Mutating a minibinder against ADP-ribosylation factor 4-like from Penaeus

Target sequence: MGITLSHVWNRIFDRKKHRNIIMVGLSGAGKKTILNRLKFRGTYKTETKFGLDVTTVECLYFTFNAFDVGLEESPIVLRGSLAQGVDAVIYVVDAADGDRMQMAREELEAVLEIVNNPTTPLLVMVNKHDHHRALLVSEVIQALHMTQQARPWHVEGICASNLNGVYEGFDWLFEALE

Starting binder: MDEEEEKKIEKVARQFKRLYRKYKKRAKKNGKPTNYSEFLDLYGDKIKIDEDDPDWEWIWFQGALMMIAEERLERRKQ

Predicted starting complex, target first:
Amino acid sequence: MGITLSHVWNRIFDRKKHRNIIMVGLSGAGKKTILNRLKFRGTYKTETKFGLDVTTVECLYFTFNAFDVGLEESPIVLRGSLAQGVDAVIYVVDAADGDRMQMAREELEAVLEIVNNPTTPLLVMVNKHDHHRALLVSEVIQALHMTQQARPWHVEGICASNLNGVYEGFDWLFEALE
Amino acid sequence: MDEEEEKKIEKVARQFKRLYRKYKKRAKKNGKPTNYSEFLDLYGDKIKIDEDDPDWEWIWFQGALMMIAEERLERRKQ
């Protein structure tokens, strides 16, 4: 018996609603590169909401909303954008940009405070993992204080330009969203 | 999504599933762990898909995600 979309979907997700996944990270971390490499047809919208450009990408089972945070108005803007709830957070960090790791941690903490649901899974994508100046995944875990997270979390080294590691991240995420 | 798109995605996912089984067998024989990114690099071009369809890349991507979801379910049962 072959696999069907209805069979897979019913066993993993409630068919009544798409999951809302936000993708956040400092500007230039690789969010749009990841989304562009996933080859979305006609569903790649960028809208300005509450002063932020939000890129919305629809997949078969998910809606991704990608935007930059990290400004003082971020709590108000994020709350407006997240009015319908967040099923998971993907945080993208540039491993080769060690100088901004404290800023990345602060942005992540602010986002998680607004999401304000201790069970919402957090996937950290460590982009440019193969760069010669890149921090190790273990170093990013330390810099982002990931071991202090009570929520489900996972950190995966990726390369946004070729999607190396991204599918491993999705594999974890599917389990966390069960 | 209409039924025709769903059927196209299912055809791609079945191909991914067959290829992934071959990949897992080879990895086990060589004592190596499996990795989706490596699998897609080695086997992604072997998917037979109508490239005249303007949505073929999206269909390919959805098929890959469907295969990953199915592999998740199989691991859960074990």
């Amino acid at each position: 018996m072959g696999i069907t979309l209805s069979h897979v979907w019913n066993r993993i997700f409630d068919r009544k609603k798409h999951r809302n996944i936000i993708m956040v990270g400092l500007s230039g971390a690789g969010k749009k590169t990841i989304l562009n490499r996933l080859k979305f047809r006609g569903t790649y919208k960028t809208e300005t909401k509450f002063g932020l450009d939000v890129t919305t990408v629809e997949c078969l089972y998910f809606t991704f909303n990608a935007f930059d945070v990290g400004l003082e108005e971020s709590p108000i803007v994020l709350r407006g954008s997240l009015a319908q709830g967040v099923d998971a957070v993907i945080y993208v960090v540039d491993a080769a940009d060690g100088d901004r790791m404290q800023m990345a941690r602060e942005e992540l903490e602010a986002v998680l405070e607004i999401v304000n649901n201790p069970t919402t899974p957090l996937l950290v994508m460590v982009n440019k993992h193969d760069h010669h100046r890149a921090l190790l995944v273990s170093e990013v875990i330390q810099a982002l204080h990931m071991t202090q997270q009570a929520r489900p979390w996972h950190v995966e080294g990726i390369c946004a330009s070729n999607l190396n590691g991204v599918y491993e991240g999705f594999d974890w995420l599917f389990e966390a969203l069960e | 999504m209409d039924e025709e798109e769903e059927k196209k995605i299912e055809k791609v996912a079945r191909q991914f599933k067959r290829l992934y089984r071959k990949y897992k067998k080879r990895a086990k024989k060589n004592g190596k762990p499996t990795n989706y990114s490596e699998f897609l690099d080695l086997y992604g071009d072997k998917i037979k898909i109508d490239e005249d369809d303007p949505d073929w890349e999206w269909i390919w991507f959805q098929g890959a995600l469907m295969m990953i979801a199915e592999e998740r379910l199989e691991r859960r049962k074990q």

Every structure and outcome here is a prediction, with no affinity measurement behind it.

Design 1. The binder takes aspartate in place of Glu6, in helix 1, and alanine in place of Leu65, in helix 3. The starting binder, our incumbent, has no reliable placement on the target, so neither old residue has known partners. The modelled interaction gets weaker. The variant also fails to settle, leaving no contacts to explain why.

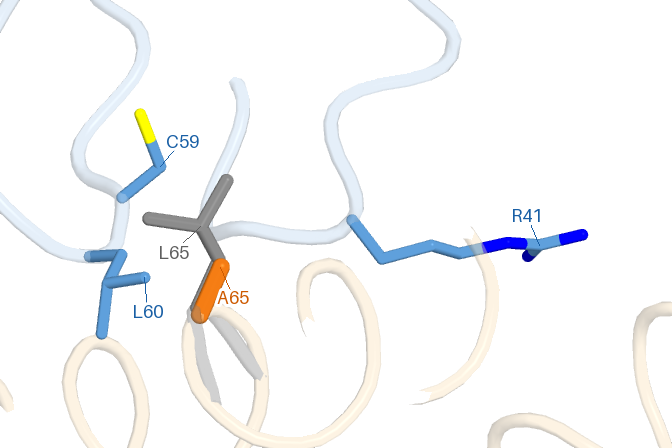
Alanine in place of Leu65 near target Arg41, Cys59 and Leu60, with the old binder overlaid on the new pose (old side chain gray, new orange, target residues blue). Only one of the repeated predictions is pictured each time, with dashes for its possible hydrogen bonds; the text follows the consensus of the predictions, so the two can differ.

Design 2. Helix 1 receives lysine in place of Arg14, whose contacts are likewise undefined. The modelled interaction is essentially unchanged, and the incumbent stays. The mutation preserves a long, positive side chain and leaves the placement uncertain.

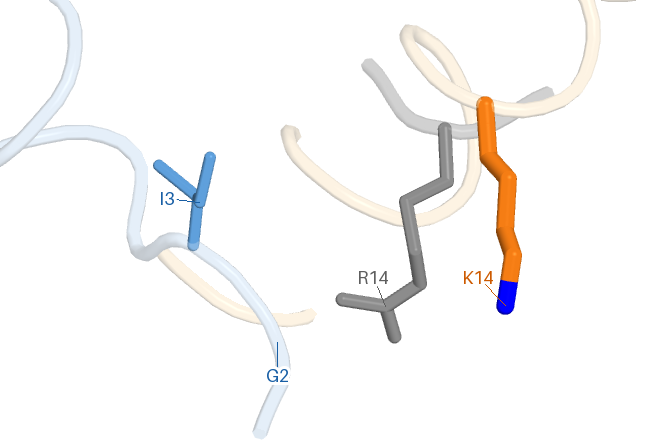
Lysine in place of Arg14, with target Gly2 and Ile3.

Design 3. Helix 3 carries valine in place of Ile68 and lysine in place of Arg72, neither of which has established partners. The pair weakens the modelled interaction. Both mutations are conservative, and without a dependable pose we cannot trace the loss to either.

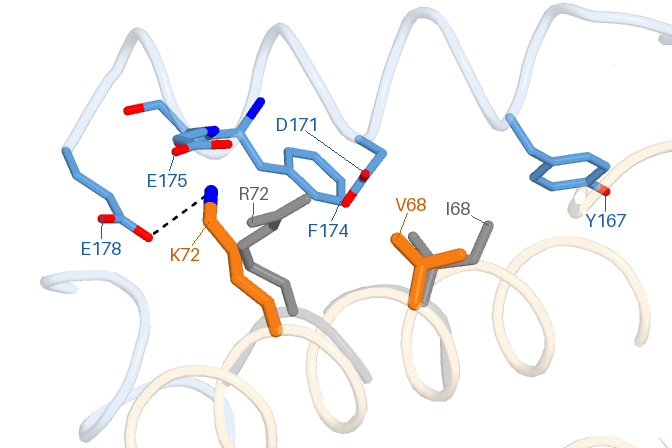
Valine in place of Ile68 and lysine in place of Arg72, with target Tyr167, Asp171, Phe174, Glu175 and Glu178.

Design 4. Here we have histidine in place of Arg72, still without known contacts. The modelled interaction holds about level, and the mutation is dropped. A shorter, mostly neutral side chain here is not enough to settle the binder.

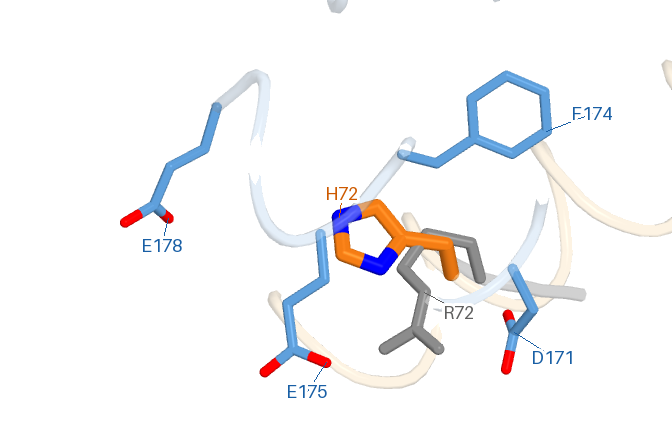
Histidine in place of Arg72, with target Asp171, Phe174, Glu175 and Glu178.

Design 5. This binder has proline in place of Glu6 and, in helix 2, alanine in place of Tyr36; neither original can be assigned a partner. A weaker modelled interaction results. The pose remains uncertain, though proline may disturb helix 1 and alanine gives up a broad aromatic surface.

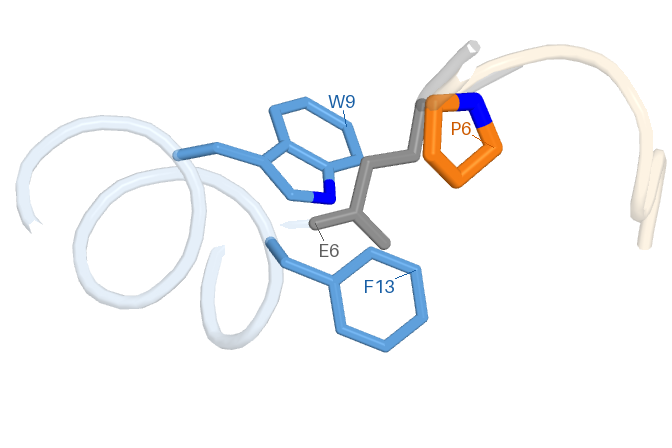
Proline in place of Glu6 near target Trp9 and Phe13, with the old binder overlaid on the new pose.

Design 6. The same unplaced positions take arginine in place of Glu6 and tryptophan in place of Tyr36. Little changes in the modelled interaction, so the incumbent remains. The charge reversal and larger ring seem tolerated together, but yield no reliable pose.

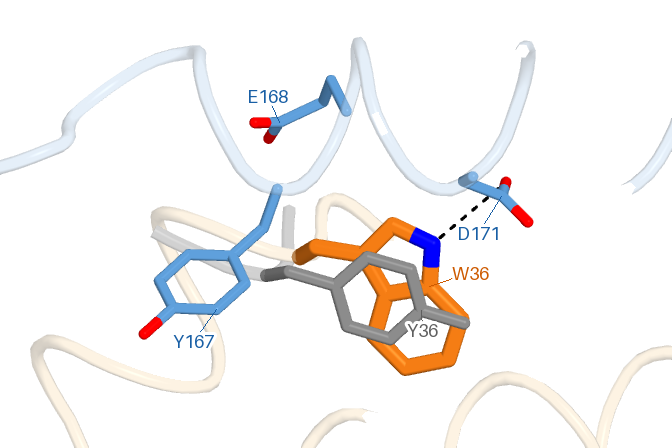
Tryptophan in place of Tyr36, with target Tyr167, Glu168 and Asp171.

Design 7. The only mutation is valine in place of Ile68, which has no defined contacts. The modelled interaction gets stronger, and this becomes the incumbent. The binder now settles, with Val68 against Tyr167, Asp171 and Phe174 of a target helix. Being one carbon smaller, valine may let the helices fit together better. The comparison also suggests that Lys72 was the liability in design 3.

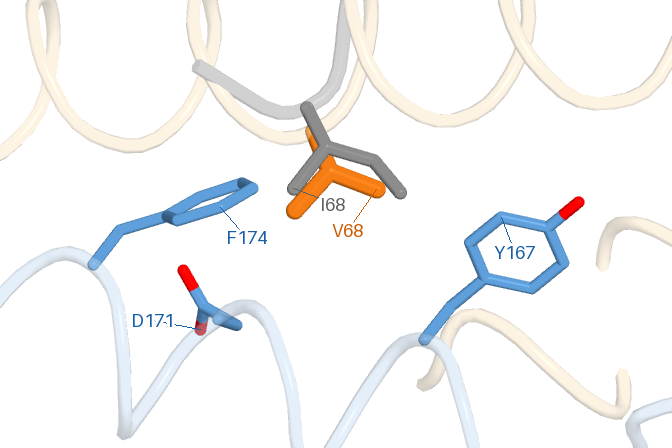
Valine in place of Ile68, with target Tyr167, Asp171 and Phe174.

Design 8. Helix 3 takes phenylalanine in place of Trp58 and glutamate in place of Phe61. Trp58 hydrogen-bonds to the backbone of target Leu38 and rests on Phe40, while Phe61 lies against target Arg37, Leu163 and Tyr167. The modelled interaction weakens. The reliable pose disappears, plausibly because a charge lands on a largely nonpolar patch, though the loss of tryptophan's hydrogen-bond donor could also matter.

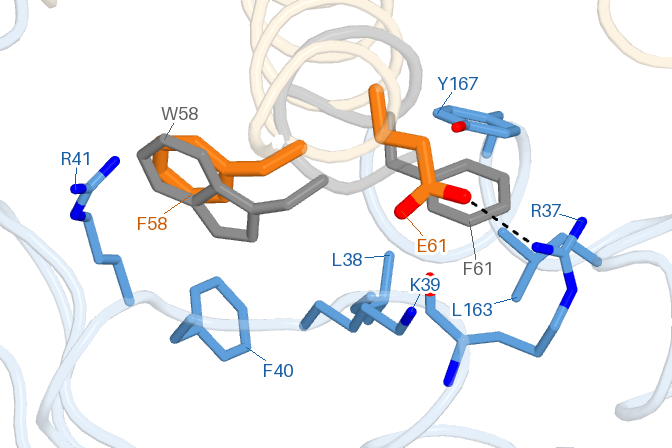
Phenylalanine in place of Trp58 and glutamate in place of Phe61, with target residues including Leu38, Phe40, Leu163 and Tyr167.

Design 9. We next see leucine in place of Asp41, in helix 2, and tyrosine in place of Pro54, in a loop. The old residues only graze target Asn164 and Arg41, respectively. The modelled interaction comes out weaker, and the placement is again uncertain. Such light contacts hardly explain this; perhaps proline's rigidity helps shape the binder's loop.

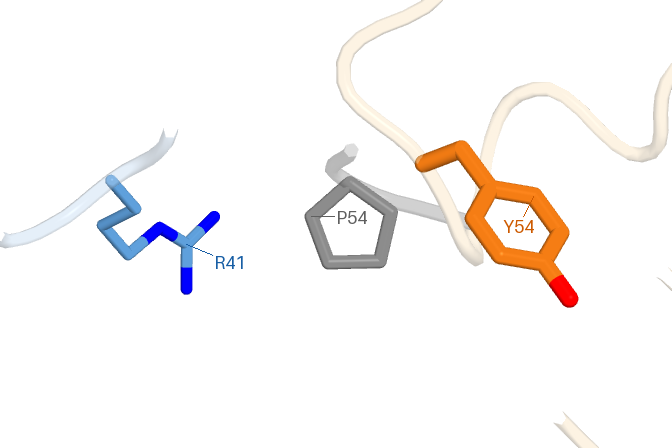
Tyrosine in place of Pro54 near target Arg41, with the variant overlaid on the earlier design's pose.

Design 10. Helix 3 receives phenylalanine in place of Trp60 and glutamine in place of Arg72. Trp60 just brushes target Tyr167; Arg72 lies against target Ile12, Phe174, Glu175 and Glu178, forming a salt bridge with the last. Together the mutations strengthen the modelled interaction, and both are kept. Phe60 has no lasting target contact. Gln72 retains Ile12 and Glu175 and hydrogen-bonds to the side chain and backbone of Asp171. Binder Met66 and Arg76 gain contacts with target Ile3 and Ile12, respectively, while binder Ser37 and Ala69 lose some packing. The new hydrogen bonds may outweigh the salt bridge, but the credit cannot be divided.

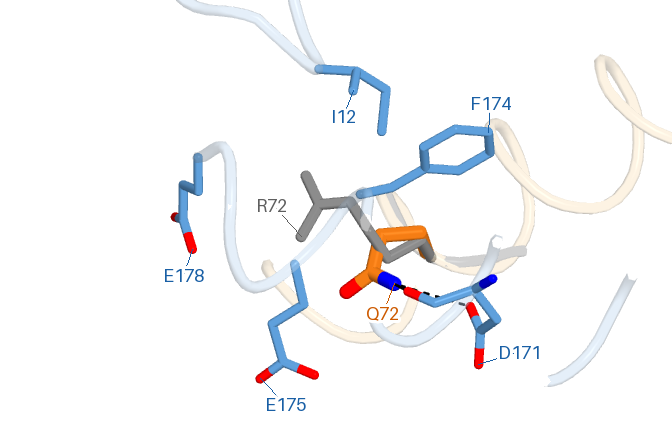
Glutamine in place of Arg72, with target Ile12, Asp171, Phe174, Glu175 and Glu178.

Design 11. The mutations are asparagine in place of Asp55, in a loop, and methionine in place of Phe61. Asp55 touches target Phe40 and forms a salt bridge with Arg41; Phe61 covers target Leu38, Leu163 and Tyr167. The modelled interaction gets far weaker. Neutral Asn55 scarcely reaches Arg41, Met61 retains only Leu163, and binder Trp58 and Gln72 each lose a contact. Removing both a charge pair and a broad ring probably loosens neighbouring anchors, though their shares are unknown.

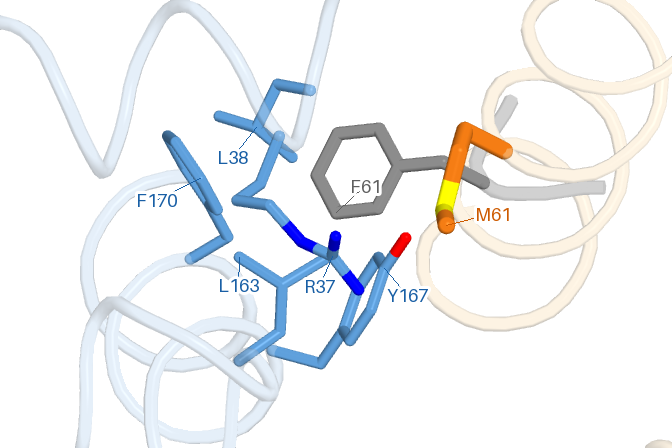
Methionine in place of Phe61, with target Arg37, Leu38, Leu163, Tyr167 and Phe170.

Design 12. The binder has isoleucine in place of Val68, which currently sits against target Tyr167 and Asp171. This reversal makes the modelled interaction weaker. Ile68 additionally reaches Phe174, but binder Tyr36, Phe61 and Leu73 lose their packing against target Tyr167, Leu163 and Val8, respectively. In keeping with design 7, the extra carbon may prop the surfaces apart: a local gain can cost contacts elsewhere.

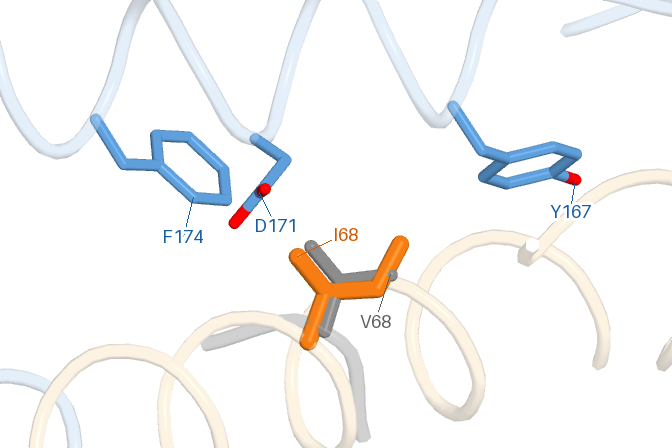
Isoleucine in place of Val68, with target Tyr167, Asp171 and Phe174.

Design 13. This design combines lysine in place of Arg14 with glycine in place of Trp58. Arg14 has no persistent partner, whereas Trp58 hydrogen-bonds to the backbone of target Leu38 and Lys39 and leans on Lys39 and Phe40. The modelled interaction grows stronger, giving a new incumbent. Lys14 meets target Leu5, and Gly58 only skims target residues 37 to 40. Binder Met1 and Glu6 gain target Cys59 and Leu60, and Asp55 hydrogen-bonds to the Arg41 backbone, while binder Ile9 and Glu10 lose contacts near the target's N-terminus. Removing the bulky ring may let the binder reseat. Lys14 alone made no difference in design 2, but that binder had no settled pose, so it may contribute here.

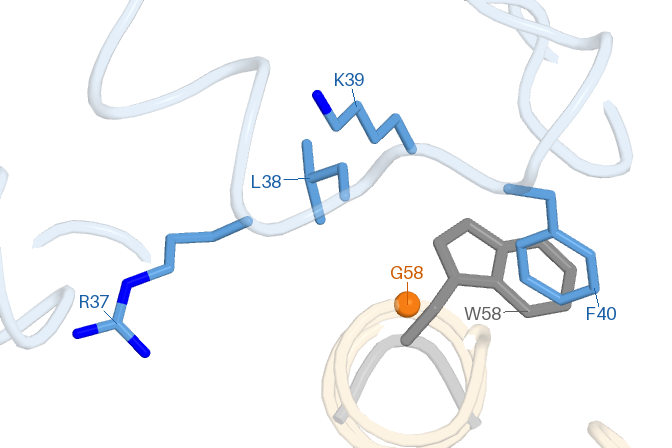
Glycine in place of Trp58, with target Arg37, Leu38, Lys39 and Phe40.

Design 14. Helix 3 takes methionine in place of Ala64, which touches target Tyr167. The modelled interaction is much as before, and the incumbent stands. Met64 meets the same tyrosine. Binder Phe61 gains target Leu38 but loses its backbone hydrogen bond to Tyr167, and binder Met66 leaves target Trp9, so gains and losses appear to cancel.

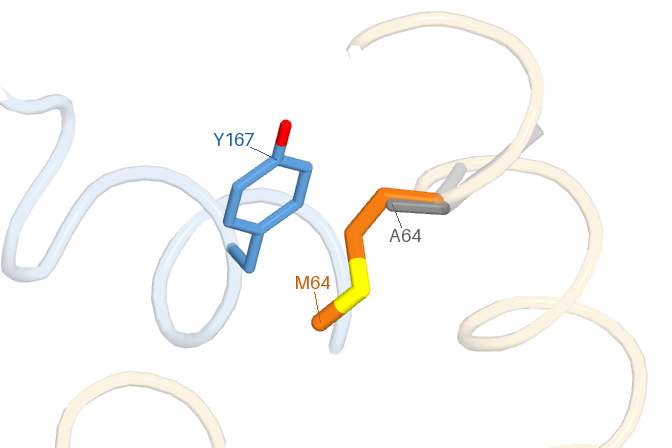
Methionine in place of Ala64, with target Tyr167.

Design 15. The binder receives threonine in place of Ser37, in helix 2, and glutamate in place of Leu73, in helix 3. Ser37 touches target Asn164 and hydrogen-bonds to the Gly165 backbone and to Glu168; Leu73 rests on target Val8 and Ile12. The modelled interaction strengthens, and both mutations carry forward. Thr37, which also has a hydroxyl, preserves all of serine's contacts. Glu73 gives up the nonpolar packing and sits near the like-charged target Glu178, which looks unfavorable. Elsewhere, binder Tyr36 gains a hydrogen bond to target Asp171 and binder Gln62 reaches target Phe40. These may supply the gain, but the mutated residues' own contacts do not explain it.

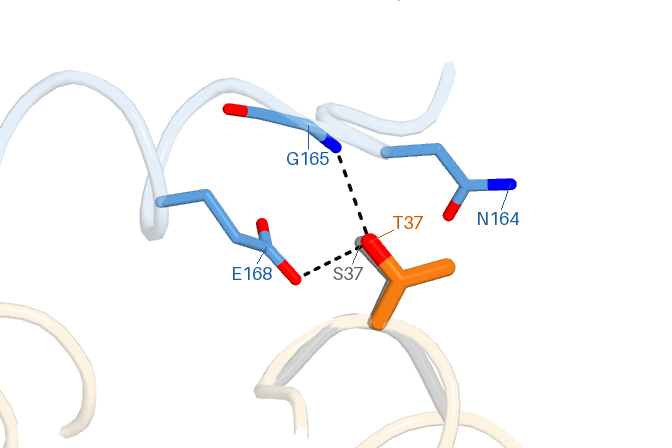
Threonine in place of Ser37, with target Asn164, Gly165 and Glu168.

Design 15 is the best overall, with a confidently placed interface and a far stronger modelled interaction than the starting binder. It carries Lys14, Thr37, Gly58, Phe60, Val68, Gln72 and Glu73.

Final binder: MDEEEEKKIEKVAKQFKRLYRKYKKRAKKNGKPTNYTEFLDLYGDKIKIDEDDPDWEGIFFQGALMMVAEEQEERRKQ

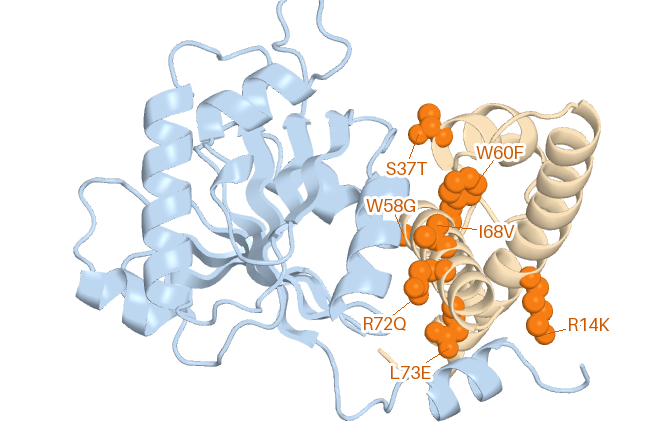
The final complex, with the target pale blue, the binder pale orange and side chains that differ from the start as orange spheres.

The predictions favor a binder whose helix 3 lays nonpolar side chains across the target's Tyr167, Phe170, Phe174 and Trp9. Binder Phe61 supplies an aromatic ring, Leu65 and Met66 supply aliphatic bulk, and Ala64, Val68 and Ala69 keep the fit compact. Valine over isoleucine at 68 is the clearest preference, since it is isolated in both directions.

Around this core, the favored pattern is polar, though it rests on paired mutations and modelled contacts. Hydroxyls at binder positions 36 and 37 serve target Asp171 and Glu168. Binder Asp55 and Glu57 pair with target Arg41 and Arg37, and binder Arg75 and Arg76 with target Asp171 and Glu178. Neutral glutamine suits position 72, now against target Phe174 and Glu175, and position 58 needs no large side chain.

The predictions argue against isoleucine at 68 and lysine at 72, while added bulk at 64 brings nothing. They also discourage replacing Phe61, neutralizing Asp55, altering Asp41 or Pro54, and trimming Tyr36 or Leu65 to alanine, although each of these was tried only alongside another mutation.